The target was a GFA family protein from Rhodoblastus: MTTTGGCLCGNIRYTLKAEPALTVVCHCTHCQKTSGSAFSTNLVIQRADIEFTGGEMAAYDDKADSGNTLKRSFCPKCGSSIMSESSGRPGAAVLKAGSLDDPSTVKPTMQIWTRSAQPWAKFAAEMVSMEKGR

The starting binder was a nanobody, numbered here sequentially rather than by an antibody scheme: EVQLVESGGGLVQPGGSLTLSCAASGSLDNLIRMAWYRQAPGKKRELVAGIFFNGTTKYMDSVKGRFTISRDNAKNSVYLQMNSLRAEDTAVYYCAAYFLDSSSGPRFSPYWGQGTLVTVSS

A model of the two together, with the target as the first chain:
Amino acid sequence: MTTTGGCLCGNIRYTLKAEPALTVVCHCTHCQKTSGSAFSTNLVIQRADIEFTGGEMAAYDDKADSGNTLKRSFCPKCGSSIMSESSGRPGAAVLKAGSLDDPSTVKPTMQIWTRSAQPWAKFAAEMVSMEKGR
Amino acid sequence: EVQLVESGGGLVQPGGSLTLSCAASGSLDNLIRMAWYRQAPGKKRELVAGIFFNGTTKYMDSVKGRFTISRDNAKNSVYLQMNSLRAEDTAVYYCAAYFLDSSSGPRFSPYWGQGTLVTVSS
Repeated sequence: MTTTGGCLCGNIRYTLKAEPALTVVCHCTHCQKTSGSAFSTNLVIQRADIEFTGGEMAAYDDKADSGNTLKRSFCPKCGSSIMSESSGRPGAAVLKAGSLDDPSTVKPTMQIWTRSAQPWAKFAAEMVSMEKGR
Repeated sequence: EVQLVESGGGLVQPGGSLTLSCAASGSLDNLIRMAWYRQAPGKKRELVAGIFFNGTTKYMDSVKGRFTISRDNAKNSVYLQMNSLRAEDTAVYYCAAYFLDSSSGPRFSPYWGQGTLVTVSS
């Protein structure tokens, strides 16, 4: 079964050529703001394994104190968050699980930045938990 | 810089066993998981087994009960014990190590080995 996804309005479309390495919930406050939610749900995958079609994404360069940026890409027409890429290790990407055409098969196995987690956001699934990035 | 060196691949008959090793060198700060992947010709790369920093393991369904992943922290190595090998297990096996930047957000840094070939044939 080919895994596909895209933005709400259809301007951004993609196909995955490999299964994600990890599915990670991130509770950091930057992910809360950019998702408009309590957390982001992220599929860790090689950028080369994501084949995009359609229009261009817009991006916001989210700088860390370390000087590294997290390029947070989204659809400029509808605002859907699509993926992020770190400047520190090119070639890795984090795809937003909500942009999948069928996100119901997503199984998060790890959560990070739980020190920032909203107290009302709870999960049924067991996950490896990290209080901050580490 | 992190380097991963796999070893232990080879030719084995169906029903046989092999142990793959992956030795990691360089800075291992912020390591969160080591894993084995495999890729057969014409097929997608797939996760075989992973071991998290806290010892939690995960296996693909077709290898449960036959393969065991383990870690030796003193040697910075991860092992994949493969028993009851089948022709379908033939593939290049890759070691991967995943690091997480301590900065905000999901800032993952994966490293890959060069692979070791396992051939299961009569």

The site was largely a surface of nonpolar strand residues. The nanobody's CDR1 and CDR2 lay against target L22, M110, V128 and M130. CDR3 stretched across target V24, V44 and V94 to the cysteines C26, C28 and C31, with the charged D62 and R89 also within reach. Nothing was measured at the bench: all structures and effects on binding were computed predictions. Each mutant was made from, and compared with, the incumbent, the best design up to that point.

## Mutant 1: I32V and P110N

In CDR1, I32 had rested against target M110 and M130, while P110 in CDR3 had touched target A92. With I32V and P110N, the mutant outperformed the start in silico and became the incumbent.

The smaller V32 still reached both methionines, and N110 formed a hydrogen bond to target Q46, which a proline side chain cannot do. Binder D101 also gained a salt bridge to target R89. A better polar match in this region may have helped, although neither swap was tested alone.

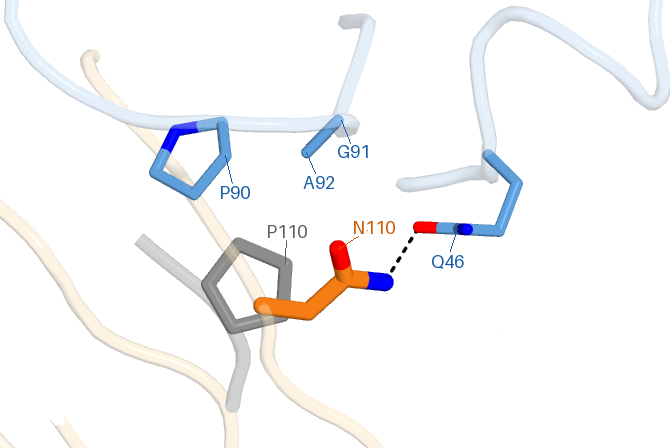
P110N beside target Q46 and A92, with the old side chain in gray, the new one in orange and target residues in blue. Throughout, dashed lines are the polar contacts of just the one model drawn; the discussion ignores those that don't recur across predictions.

## Mutant 2: F99N and P106W

Both swaps fell in CDR3. F99 had no steady partner on the target, whereas P106 sat among target C26, C31, N42 and V94. This mutant underperformed badly in silico.

It could not be placed on the target with confidence, so its contacts were unknown. Tryptophan was plausibly too large for the space that held proline, but losing the F99 ring might also have unsettled the loop.

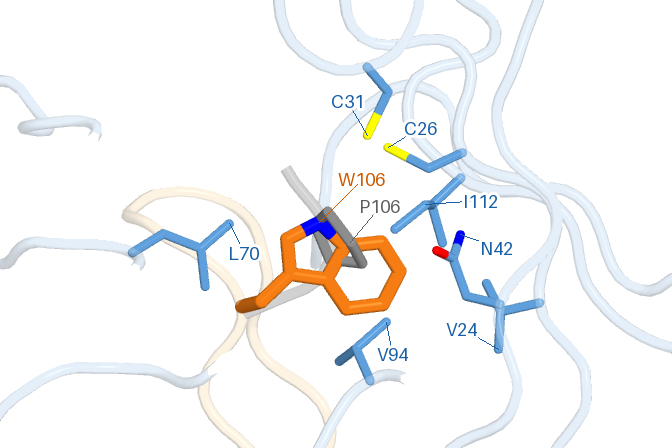
P106W with target C26, C31, N42 and V94.

## Mutant 3: N54M and D101Y

N54M replaced a CDR2 residue that lay against target V128, and D101Y replaced the CDR3 carboxylate paired with target R89. In silico, the combination underperformed the incumbent.

Y101 leaned on R89 but could not complement its charge, and M54 found no lasting contact. Binder F53 also came away from target V128 and M130. Either the lost charge pair or the thinner nonpolar packing could have been responsible.

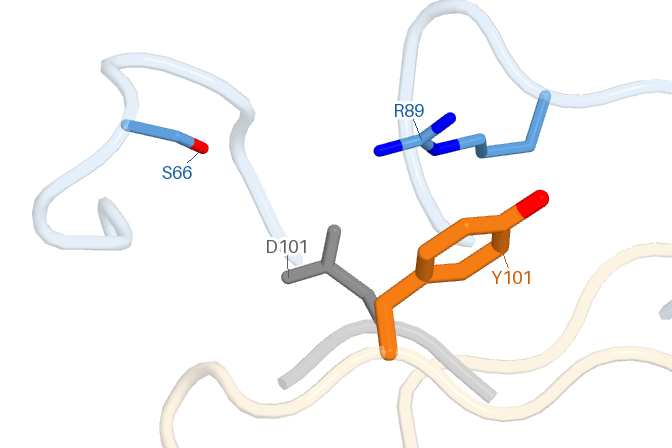
D101Y near target S66 and R89.

## Mutant 4: D101T and R107L

These swaps neutralized both D101, the partner of target R89, and R107, which had hydrogen-bonded to the backbone of target D62 and lain along L70. The mutant underperformed in silico.

T101 made no steady contact. L107 touched target L70 and S86 but had no side-chain donor for the D62 backbone. Arginine probably suited this spot by combining a nonpolar stem with a polar tip, although its loss could not be separated from that of the aspartate.

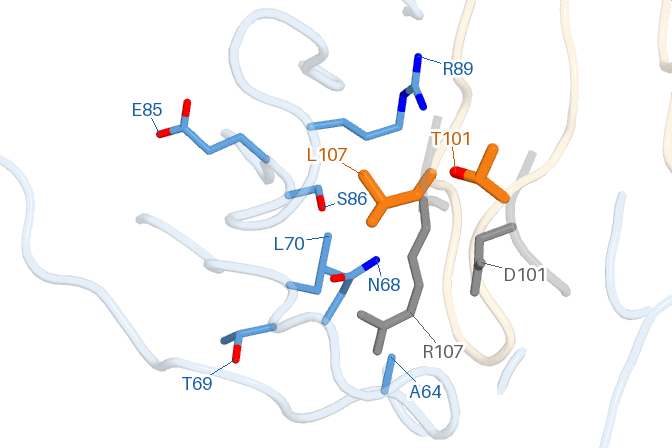
R107L and D101T with target N68, L70, S86 and R89.

## Mutant 5: G105E and N110H

G105E added a side chain where CDR3 had only grazed the target, near its cysteines, L70, R72 and W113. N110H altered the hydrogen-bond partner of target Q46. The pair underperformed in silico by a wide margin.

E105 hydrogen-bonded to target H30 and touched A64, but brought its negative charge close to D62. H110 met target Q46 and A92 without the hydrogen bond. Binder S104 and P106 lost their contacts with target C28 and V94, respectively, suggesting that glutamate displaced the loop as well as introducing repulsion.

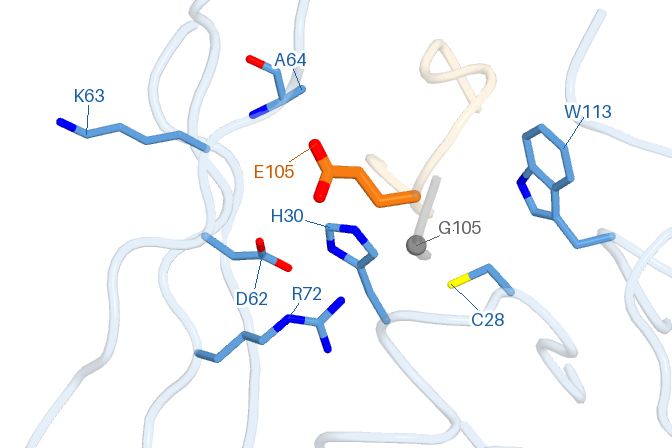
G105E among target H30, D62 and A64.

## Mutant 6: G105Y and S109V

G105Y put an aromatic ring at the same lightly touching position, and S109V changed a CDR3 residue that lay against target R89 and P90. The result underperformed severely in silico.

No reliable binding geometry emerged. Position 105 may have lacked room for a ring, or needed a backbone shape that glycine adopts most easily. A cost from the branched valine also remained possible.

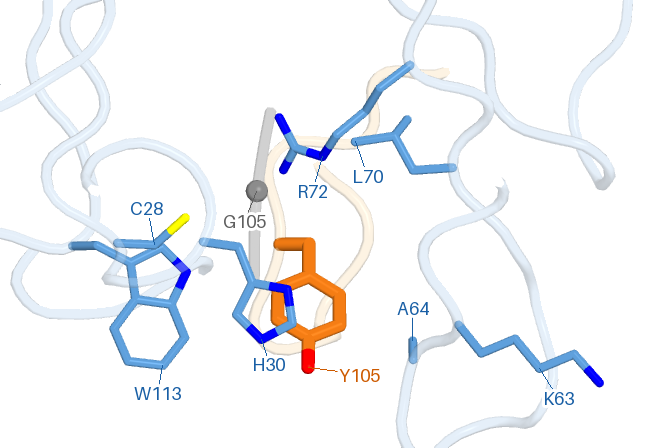
G105Y with target C28, H30, L70, R72 and W113.

## Mutant 7: F99A and N110T

F99A trimmed a side chain with no steady target contact, while N110T replaced the amide bonded to target Q46. This mutant underperformed the incumbent in silico.

T110 preserved the hydrogen bond and A99 stayed clear of the target, so contacts at the swapped positions did not explain the result. Elsewhere, binder N54 and T56 left target V128, and D101 lost its salt bridge. F99 may have supported the binder's own shape.

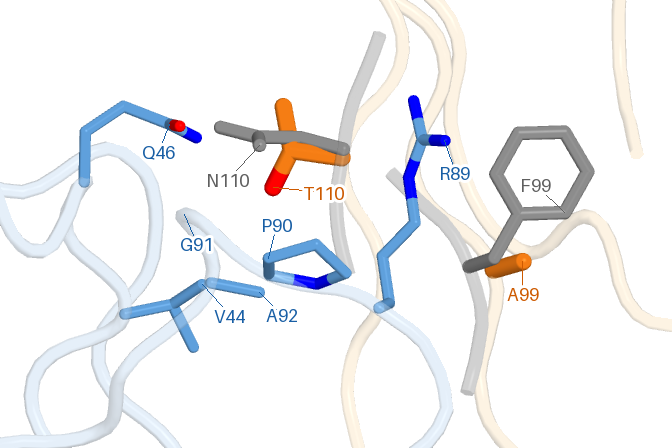
N110T and F99A with target V44, Q46 and R89.

## Mutant 8: L100H and P106S

In CDR3, L100 had packed against target I112, M130 and G133, and P106 against target C26, C31, N42 and V94. Together, L100H and P106S underperformed heavily in silico.

The predicted complex was too uncertain to interpret. Both swaps put polar groups against mostly nonpolar surfaces, where the cost of shedding water would probably have gone unrepaid.

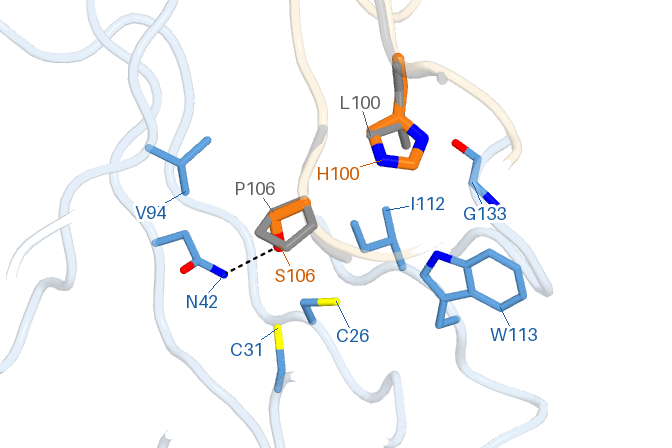
P106S and L100H with target C26, C31, N42, V94 and I112.

## Mutant 9: F99L and D101L

Leucine replaced both F99, which had no regular target partner, and D101, which had paired with target R89. Computationally, the mutant underperformed.

L99 likewise stayed off the target, and L101 merely brushed target S86. Tyrosine, threonine and leucine at 101 had now each accompanied a decline. That pattern suggested a preference for aspartate in these polar surroundings, though a second swap was always present.

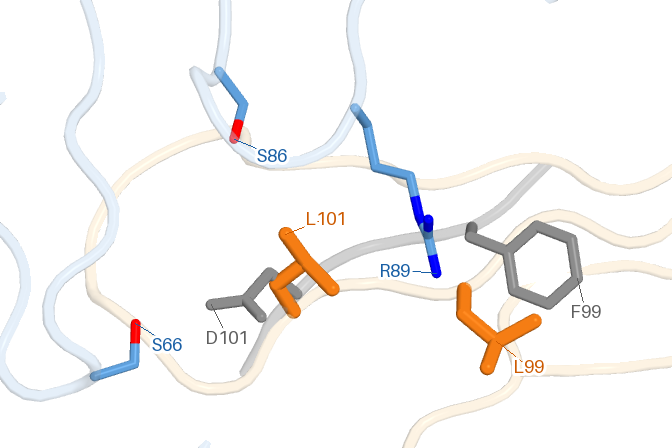
D101L and F99L with target S66, S86 and R89.

## Mutant 10: R107I and Y111L

R107I changed the residue that engaged target L70 and the D62 backbone, and Y111L removed a CDR3 ring resting on target P90. The design underperformed in silico.

I107 kept the L70 contact without the hydrogen bond, and L111 had no stable partner. As with leucine at 107, nonpolar packing seemed to replace only part of what arginine offered. The lost tyrosine contact may have added to the cost.

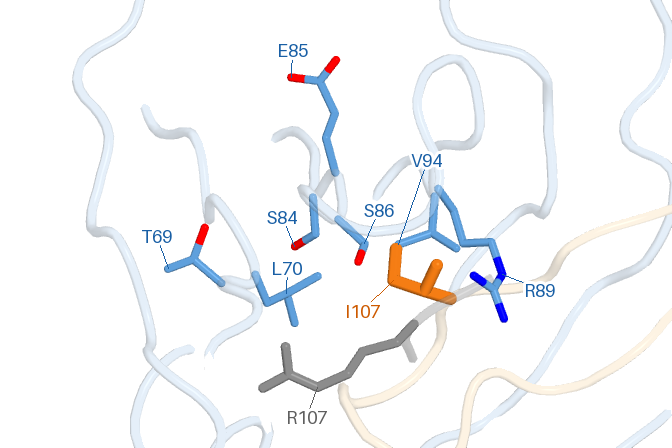
R107I beside target T69, L70 and S86.

## Mutant 11: N30E and S104P

N30 in CDR1 had only skimmed target R134, and S104 in CDR3 had lain against target C28 and W113. Carrying N30E and S104P, the mutant outperformed the incumbent in silico and took its place.

E30 settled against R134, and the backbone of binder L31 gained a hydrogen bond to the same arginine. P104 retained the serine's partners. Charge complementarity, a loop stiffened by proline, or both could explain the gain. The salt bridge from binder D101 to target R89 disappeared, so that pairing was apparently dispensable.

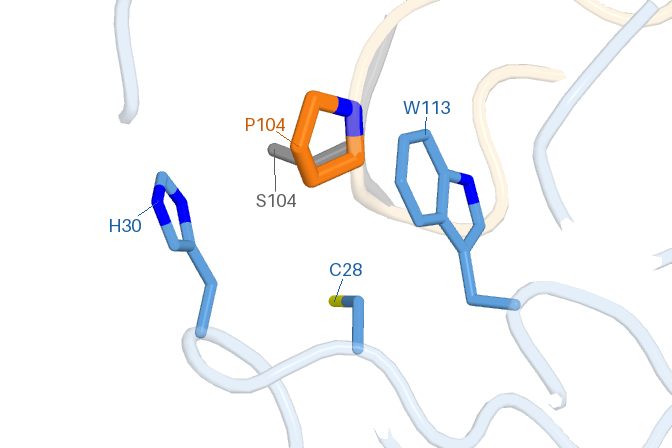
S104P with target C28, H30 and W113.

## Mutant 12: L31Y and R33M

Both swaps lay in CDR1. L31 had bonded through its backbone to target R134, while R33 had touched target L22 and hydrogen-bonded to the A21 backbone. This mutant outperformed in silico, and both swaps were carried forward.

Y31 kept the backbone bond, and M33 packed against target A21 and L22. In the binder framework, Y37 gained hydrogen bonds to the backbone of target E19 and A21. An uncharged methionine may have suited this nonpolar patch and let the framework approach, although Y31 could have contributed too.

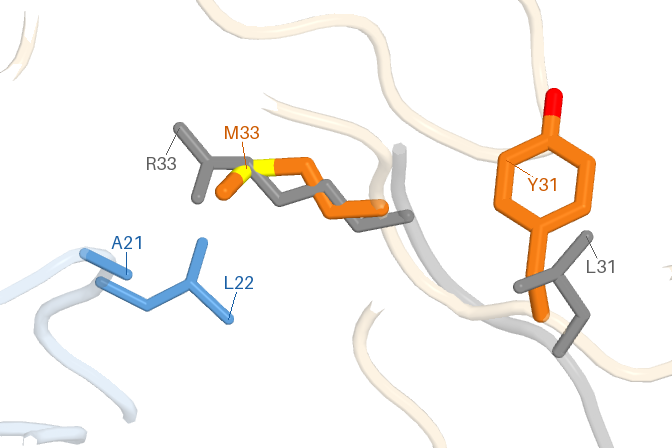
R33M and L31Y with target A21 and L22.

## Mutant 13: D29L and P106S

D29L changed a CDR1 residue in glancing contact with target R134. P106S replaced the ring lodged among target C26, C31, N42, L70 and V94. Against the new incumbent, the mutant underperformed in silico.

L29 made no steady contact. S106 hydrogen-bonded to N42 and still touched V94, but gave up the cysteines and L70. The polar bond probably failed to repay the lost packing. The decline was milder than in mutant 8, hinting that L100H had carried its own cost there, though the incumbents differed.

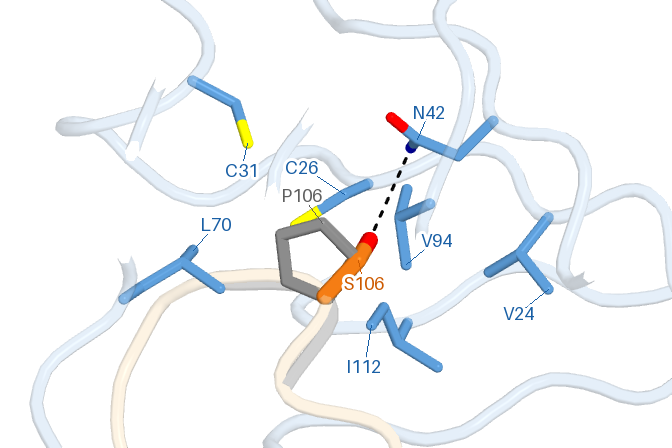
P106S among target C26, C31, N42, L70 and V94.

## Mutant 14: V32Y and F53I

V32Y enlarged a CDR1 residue that touched target M110, and F53I removed a CDR2 ring spanning target V128, M130 and R134. In silico, the mutant underperformed by far.

Y32 reached both methionines, but I53 only grazed M130, and binder L100 lost its own contact with that residue. The patch seemed to favor a ring presented from position 53, and added bulk at 32 may have crowded its neighbors.

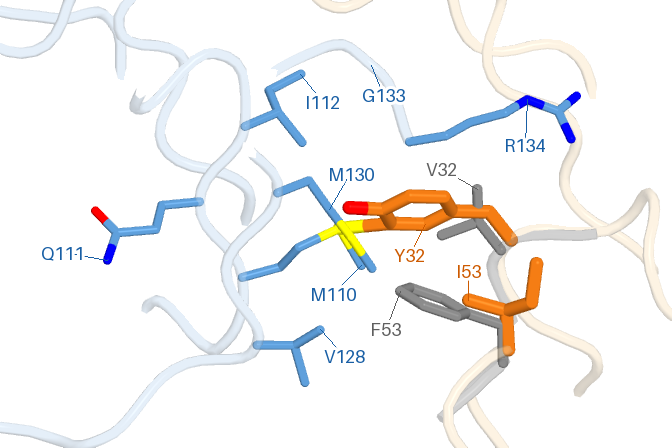
V32Y and F53I with target M110, V128, M130 and R134.

## Mutant 15: F53W and G105K

F53W enlarged the ring on target V128, M130 and R134, while G105K lengthened the residue skimming the target's cysteines. The combination greatly underperformed in silico.

W53 covered target M110, V128 and M130. K105 formed a salt bridge with target D62 and hydrogen bonds to the D62 and K63 backbone. These favorable-looking contacts did not explain the outcome, but binder R107 now sat near the like charge of target R89, and L100 left target M130. Acidic, aromatic and basic residues at 105 had all accompanied large declines, which pointed more to space or backbone shape than to charge.

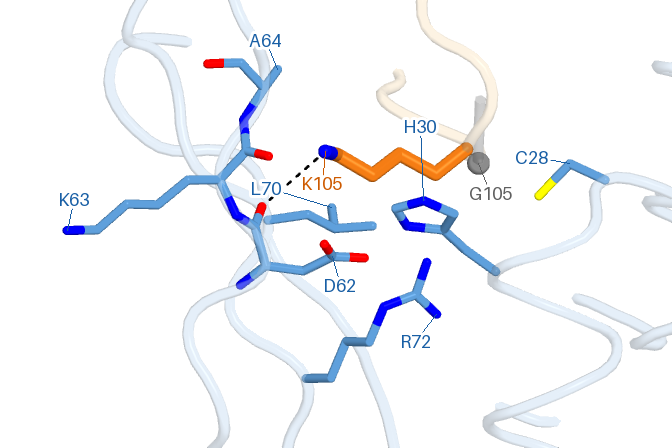
G105K beside target D62, K63, A64 and L70.

## The final design

Mutant 12 was the best overall and far outperformed the start in silico. It carried N30E, L31Y, I32V, R33M, S104P and P110N.

Its sequence was: EVQLVESGGGLVQPGGSLTLSCAASGSLDEYVMMAWYRQAPGKKRELVAGIFFNGTTKYMDSVKGRFTISRDNAKNSVYLQMNSLRAEDTAVYYCAAYFLDSSPGPRFSNYWGQGTLVTVSS

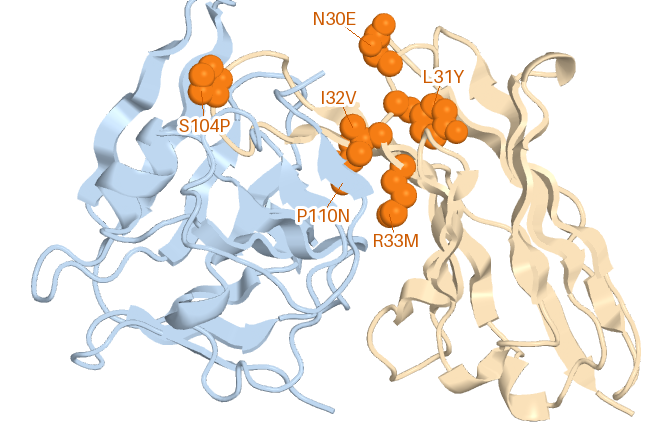
The whole final complex, with the target in pale blue, the binder in pale orange and side chains that differ from the start as orange spheres.

The predictions favored a closely fitted CDR3, with compact prolines at 104 and 106 against the target's cysteines and glycine between them. Nonpolar side chains covered the strands: binder F108 on target L22, V24 and V44, binder L100 on I112 and M130, and binder F52 and F53 around V128. In CDR1, the preferred design had a small valine at 32 and an uncharged methionine at 33, with framework Y37 bonding to the target backbone.

Around this core, the predictions favored matched polar groups. Binder E30 paired with target R134 and binder R107 with target D62, while binder D101 hydrogen-bonded to target S66. Binder N110 was retained, although in the final complex target Q46 bonded to framework W112 instead.

The predictions disfavored large side chains at 105, tryptophan or serine at 106, purely aliphatic residues at 107, and the loss of D101 or of the rings at 53 and 99. Because swaps came in pairs, each preference remained an inference. Overall, added hydrogen bonds and salt bridges did little for predicted binding when the surrounding packing was disturbed.